# Reshaping a minibinder for a probable adenylyltransferase

We start with a helical minibinder of 69 residues, which rests against its target through its first, second and fourth helices and the loop joining the first two. The target is a probable nicotinate-nucleotide adenylyltransferase from unclassified Deltaproteobacteria.

Here is the target: MVFVSTQRRRIGLFGGSFDPPHLGHVEICKRLLLRNQVDEIWIIPCFLHPFGKPILPYEHRKTMCHFAFDPLGKRVAISNVEMELGGVSHTIRTIMHLKRTHPEYAFSLIVGEDNEEQLREWFHFEEMKRIIPIILIPRGNDSPISDISSSDIRERMTKGESIAELVPMSVAVYMITHALYR

And here is our starting binder: MTPLEQFIDLAKEGFKSNSSNKSILEEFLKALKEVLKMPDEEVFEKIKKSGFTPLQEEFLREAVKRARQ

Backbone model:
Amino acid sequence: MVFVSTQRRRIGLFGGSFDPPHLGHVEICKRLLLRNQVDEIWIIPCFLHPFGKPILPYEHRKTMCHFAFDPLGKRVAISNVEMELGGVSHTIRTIMHLKRTHPEYAFSLIVGEDNEEQLREWFHFEEMKRIIPIILIPRGNDSPISDISSSDIRERMTKGESIAELVPMSVAVYMITHALYR
Amino acid sequence: MTPLEQFIDLAKEGFKSNSSNKSILEEFLKALKEVLKMPDEEVFEKIKKSGFTPLQEEFLREAVKRARQ
Repeated sequence: MVFVSTQRRRIGLFGGSFDPPHLGHVEICKRLLLRNQVDEIWIIPCFLHPFGKPILPYEHRKTMCHFAFDPLGKRVAISNVEMELGGVSHTIRTIMHLKRTHPEYAFSLIVGEDNEEQLREWFHFEEMKRIIPIILIPRGNDSPISDISSSDIRERMTKGESIAELVPMSVAVYMITHALYR
Repeated sequence: MTPLEQFIDLAKEGFKSNSSNKSILEEFLKALKEVLKMPDEEVFEKIKKSGFTPLQEEFLREAVKRARQ
């Protein structure tokens, strides 16, 4: 019998605040797709941040995600799943929901080693490894996230410093014209 | 090329996936300033005819409106 693939489509889940999304995020997606580590990437902006961390309203962050990620094509999508679930966003809750509602997919979780939101998830790391494969994005000279952070971008906006070359132009114009992070 | 045509061309370049060049951002903001010298109706009509998605059209209209403030 000639083999016909029965492998489920592989979906990388890329969660975060995206406050704002930046070129480090875009480069991670490009590299994962280029290396054929997943078939699709789902960008999952959190709805409400745990512990009351101040982040921009969901609609601003979602709009900026569309500007950052839509140009990557149909293999990258923005998911409203955490907004639809409502309340404070919890990665394990989201994963269990997606596995239950989409049994046809093979999910993996994309995690950066030095992302501040992902550091808070580390003490649940062993629990997550039991329920979902992890794609760990290393830190270093080859890392797409080594020089870019949303915290630095927010600080630059507050100080009136340049954010060019840190975010896509459409995201930069959106932040400037909406006076975000001032 | 007219200031309006330049604004449209720079907007199209800006919606591409890796448009991060500092010079393109500065040129776009400069072109935005130039089209503010025109009636909004003229600018919005050109935006509508230029093949942008609805999200992109709203982005450009809001950029023009907010830049006047």

The binder's F15, L55 and F59 gather around target F67, while its L25 and F28 lie against target M169. Its loop makes backbone hydrogen bonds to target E165 and M169. Every structure and binding effect we discuss is computed rather than measured. A script picks the substitutions, and each trial builds on the running best.

## F to N at position 28

We begin in the binder's second helix, where F28 rests on target M169 and V173. Introduced into the binder, asparagine gives a predicted affinity that is severely compromised. The variant cannot be placed reliably on the target. A small polar amide is probably a poor replacement for a ring covering two hydrophobic side chains, and we keep F28.

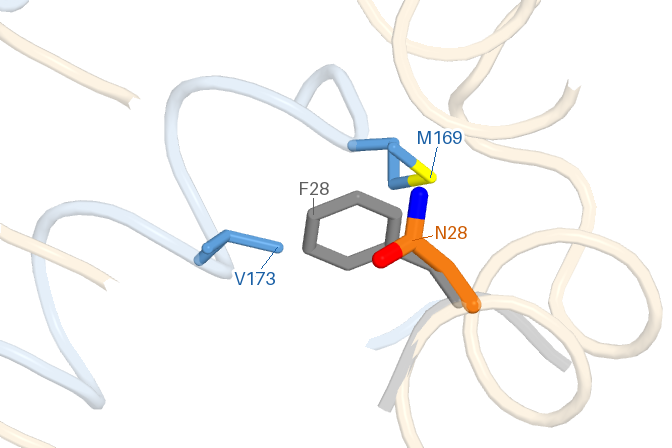
F to N at position 28, overlaid on the earlier pose by target M169 and V173, with the old side chain gray, the new one orange and target residues blue. In every panel, a dashed line is a polar contact in that particular model; the text goes by what most predictions agree on, which may be fewer bonds.

## G to A at position 14 and I to K at position 24

Binder G14, in the first helix, only grazes target M169 and S170, and binder I24, in the second, grazes M169 too. Incorporating both substitutions is predicted to boost affinity, making this the running best.

Both new residues settle against target M169. Binder N18 also gains contact with target V26 and P71 and a hydrogen bond to target K30, while some other contacts with target S170 and P71 disappear. Alanine may steady the helix, and lysine's long hydrocarbon stem can lie along methionine, but we cannot credit either alone.

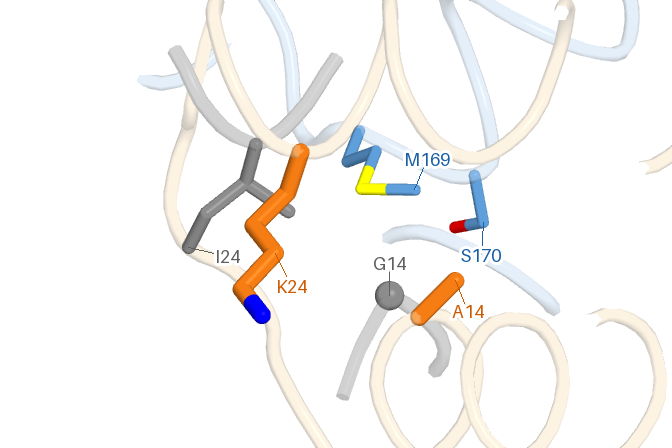
G to A at position 14 and I to K at position 24, with target M169 and S170.

## E to R at position 62

In the fourth helix, binder E62 just reaches target H178. Introduced here, arginine is a major setback for predicted binding, so glutamate stays. The arginine does lie against H178, but binder L25 loses target V173. The charge reversal may be unfavorable, though the contacts hardly explain so large a loss.

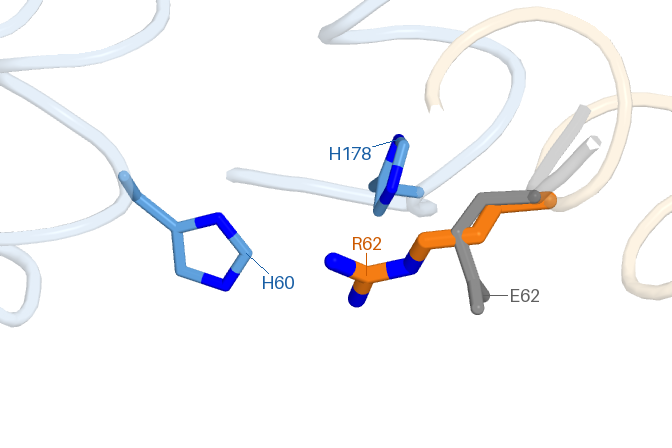
E to R at position 62, with target H60 and H178.

## S to E at position 19

Now to the loop, where binder S19 makes a backbone hydrogen bond to target M169. Glutamate gives a computed affinity that is improved, and we carry it forward. The backbone bond survives, and the side chain adds a salt bridge to target K30. That pairing of opposite charges is the likely benefit.

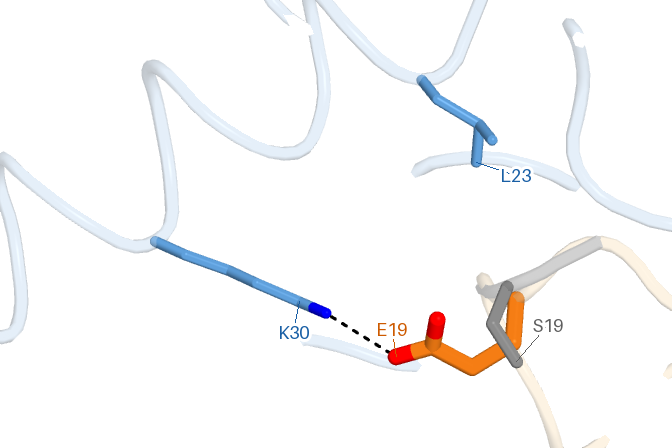
S to E at position 19, with target L23 and K30.

## N to A at position 18

Next door, binder N18 touches target V26 and P71 and hydrogen bonds to target K30. Incorporating alanine is expected to raise affinity, so it joins the running best. The hydrogen bond is gone, and alanine sits against target V26 and L72. This hydrophobic patch seems to suit a methyl group better than an amide, even at the price of a hydrogen bond.

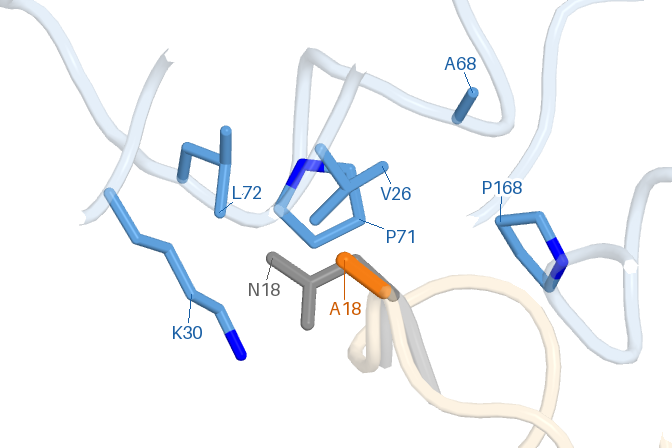
N to A at position 18, with target residues including V26, K30, P71 and L72.

## F to L at position 15

Binder F15, in the first helix, leans on target F67 and S170. Leucine is a setback for modelled binding, and we leave it behind. It keeps F67 but loses S170, and binder A14, A18 and L55 each shed a contact. The broader aromatic ring probably fills this space more fully.

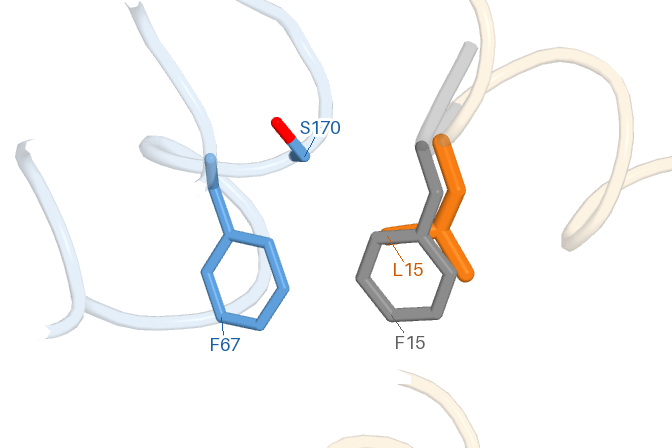
F to L at position 15, with target F67 and S170.

## F to Y at position 59

From the fourth helix, binder F59 meets target F67, V173, Y174 and H178. Tyrosine gives a predicted affinity that is essentially conserved, so the running best stands. The new residue hydrogen bonds to the backbone of target S170 but gives up H178. The bond may only repay the cost of taking a hydroxyl out of water.

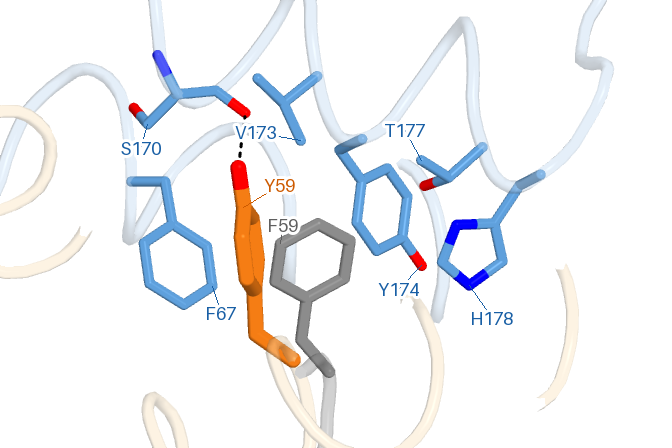
F to Y at position 59, with target F67, S170, V173, Y174, T177 and H178.

## F to W at position 59

We return to binder F59, among the same target neighbors. Incorporating tryptophan is predicted to reduce affinity, and phenylalanine stays. Tryptophan holds target F67, V173 and Y174 but loses H178, and binder F15, A18 and L55 lose contacts too. Its larger ring system may nudge the surrounding interface apart.

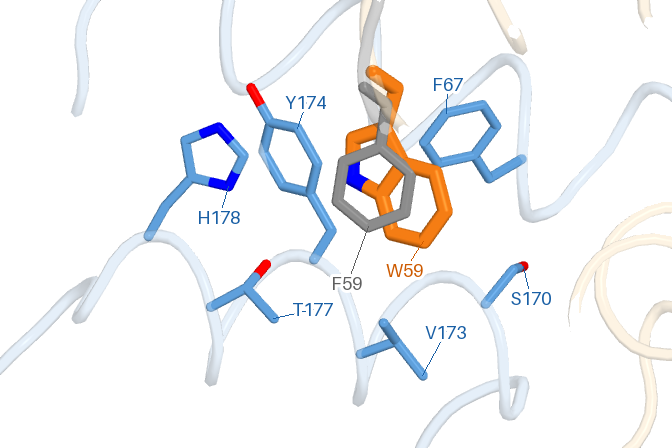
F to W at position 59, with target F67, S170, V173, Y174, T177 and H178.

## E to Q at position 19 and N to K at position 21

In the loop, binder E19 holds target K30 and the backbone of target M169, while binder N21 brushes target A164 and M169. Together, these substitutions are a large setback for predicted binding, and neither is kept.

Binder Q19 finds no lasting partner, K21 only skims target E165, and binder A18 leaves its hydrophobic patch. Losing the salt bridge plausibly unsettles the loop, but the lysine could also be responsible.

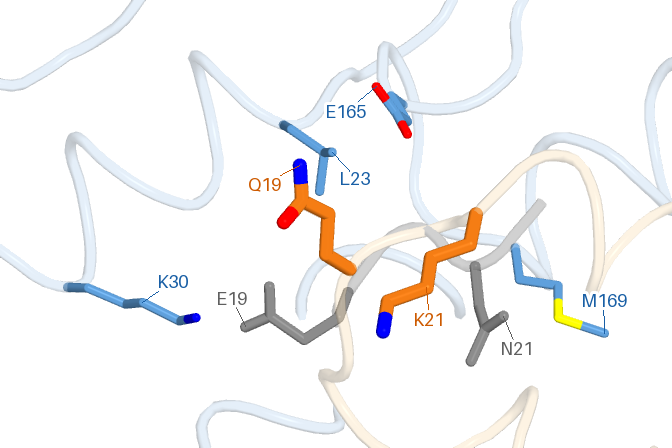
E to Q at position 19 and N to K at position 21, with target L23, K30, E165 and M169.

## N to S at position 21

Now binder N21, at the fringe of target A164 and M169, changes alone. Serine gives a computed affinity that is about the same, so we retain asparagine. Serine touches those residues just as lightly, and contacts elsewhere come and go. The amide itself appears to contribute little.

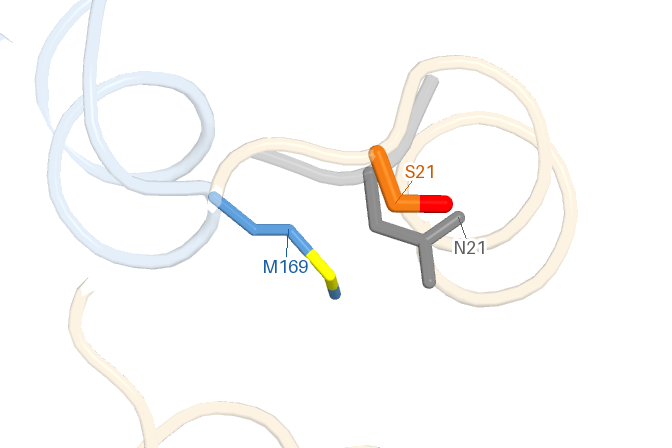
N to S at position 21, with target M169.

## A to T at position 63

Binder A63, in the fourth helix, sits against target T177. Incorporating threonine is not expected to alter affinity appreciably, and alanine remains. Threonine makes the same contact, suggesting room for extra atoms but no reward for them.

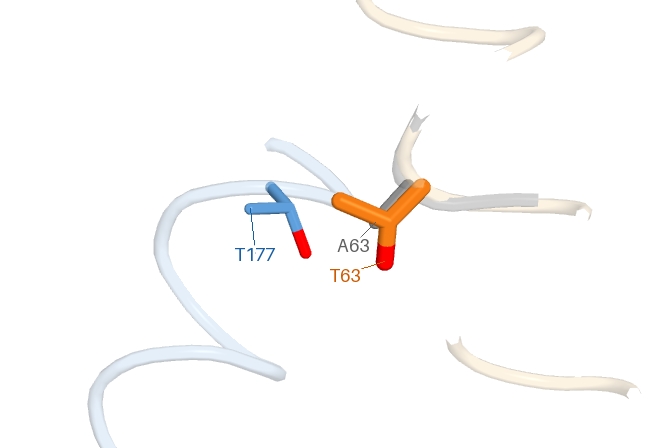
A to T at position 63, with target T177.

## R to K at position 66

One turn along, binder R66 rests on target H178. Lysine is a neutral change for predicted binding and is not adopted. It rests on H178 too, so either long, positively charged side chain seems to serve.

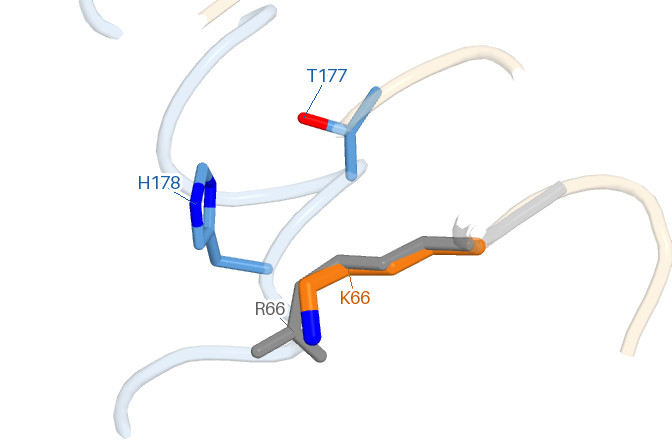
R to K at position 66, with target T177 and H178.

## L to W at position 10 and E to R at position 19

Binder L10, in the first helix, scarcely reaches target M169, while binder E19 pairs with target K30. Introduced together, the substitutions give a modelled affinity that is badly compromised, and we discard both.

Tryptophan reaches target V173, and arginine keeps the backbone bond to target M169. However, the salt bridge vanishes, along with contacts from binder A14, A18 and L25. Repulsion between arginine and K30 is a reasonable suspect, though we cannot separate it from tryptophan's bulk.

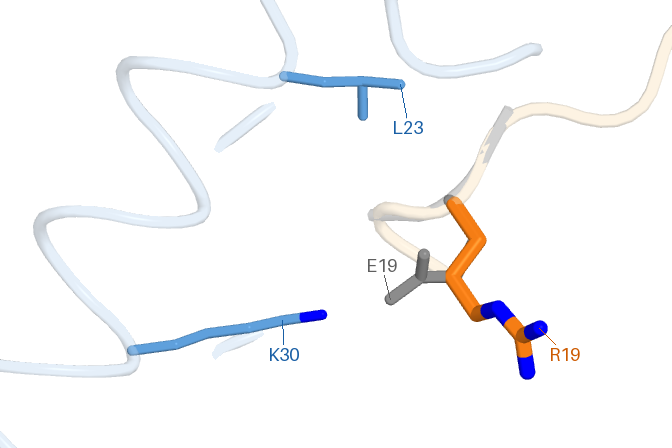
E to R at position 19, with target L23 and K30.

## E to D at position 62

Back in the fourth helix, binder E62 lies at the edge of target H178. Incorporating aspartate is predicted to leave affinity much as it is, so glutamate remains. Aspartate forms a hydrogen bond to H178, perhaps worth little in competition with water. Given the arginine result, an acidic residue seems the safer choice.

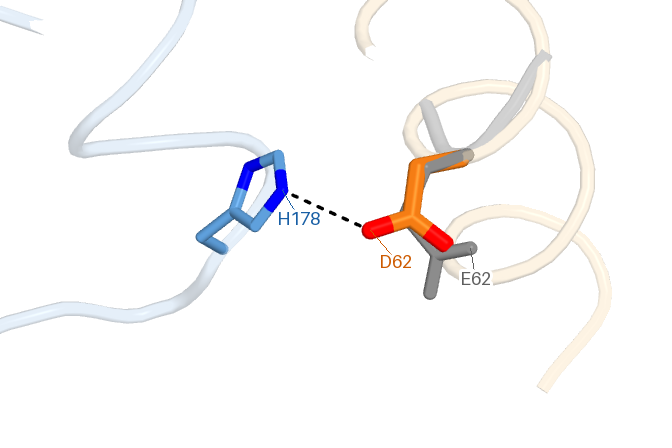
E to D at position 62, with target H178.

## N to D at position 21

Binder N21 has only glancing contact with target A164 and M169. Aspartate is a neutral change for computed binding, and the running best stands. Its contacts are equally faint, so a negative charge appears tolerable on a side chain of this size.

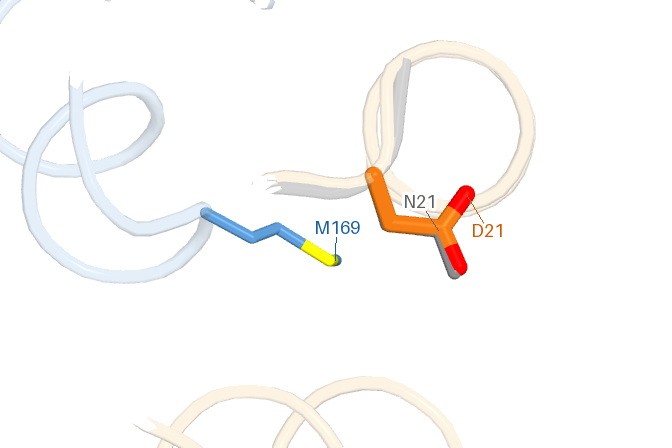
N to D at position 21, with target M169.

## K to W at position 22

At the start of the second helix, binder K22 lies against target A164. Tryptophan gives a predicted affinity that is sharply lower, and we keep lysine. No dependable bound arrangement emerges, so we can only suppose that the rigid ring fails to fit where a flexible chain does.

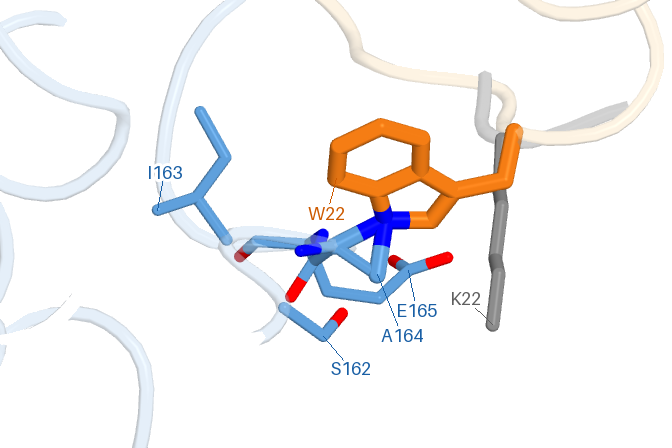
K to W at position 22, with target S162, I163, A164 and E165.

## N to E at position 21

We take binder N21 again, lightly touching target A164 and M169. Incorporating glutamate is predicted to reduce affinity greatly, so asparagine stays. Glutamate makes no stable contact, binder S20 shifts from target E165 to target V167 and P168, and binder A14 and A18 lose contacts. Since aspartate carries the same charge harmlessly, the extra length probably disturbs the loop.

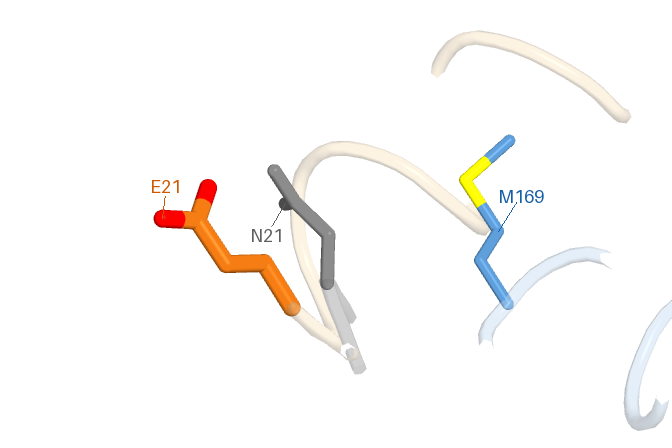
N to E at position 21, with target M169.

## The resulting design and what the target favors

Our best design overall is: MTPLEQFIDLAKEAFKSAESNKSKLEEFLKALKEVLKMPDEEVFEKIKKSGFTPLQEEFLREAVKRARQ

It carries G to A at position 14, N to A at position 18, S to E at position 19 and I to K at position 24, and its predicted binding is far better than at the start.

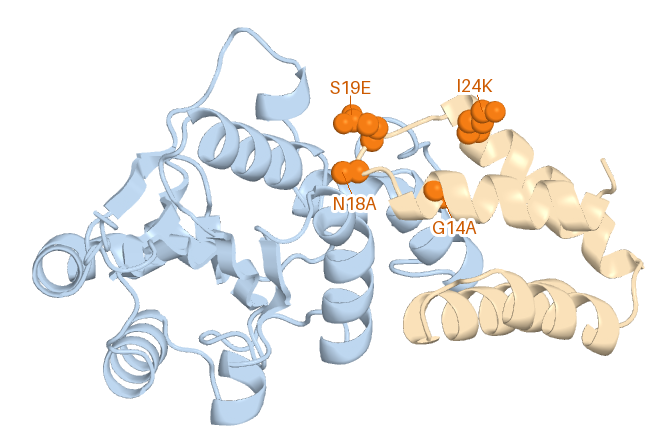
The final complex, with the target pale blue, the binder pale orange and the substituted side chains as orange spheres.

So what does this target want? The predictions favor a hydrophobic center, with binder F15, L25, F28, L55 and F59 covering the surface around target F67, M169 and V173. Phenylalanine is preferred to leucine at 15 and asparagine at 28, while 59 accepts tyrosine but does less well with tryptophan. Binder A14 and K24 are favored as a pair against target M169.

In the binder's loop, the predictions favor a small nonpolar residue at 18 for target V26 and L72, glutamate at 19 for target K30, and a short polar residue at 21. Modest substitutions at binder positions 62, 63 and 66 make little predicted difference, and an added hydrogen bond is no guarantee of a gain. The predictions argue against glutamate at 21, tryptophan at 22, arginine at 62 and, on evidence that includes paired substitutions, giving up the negative charge at 19.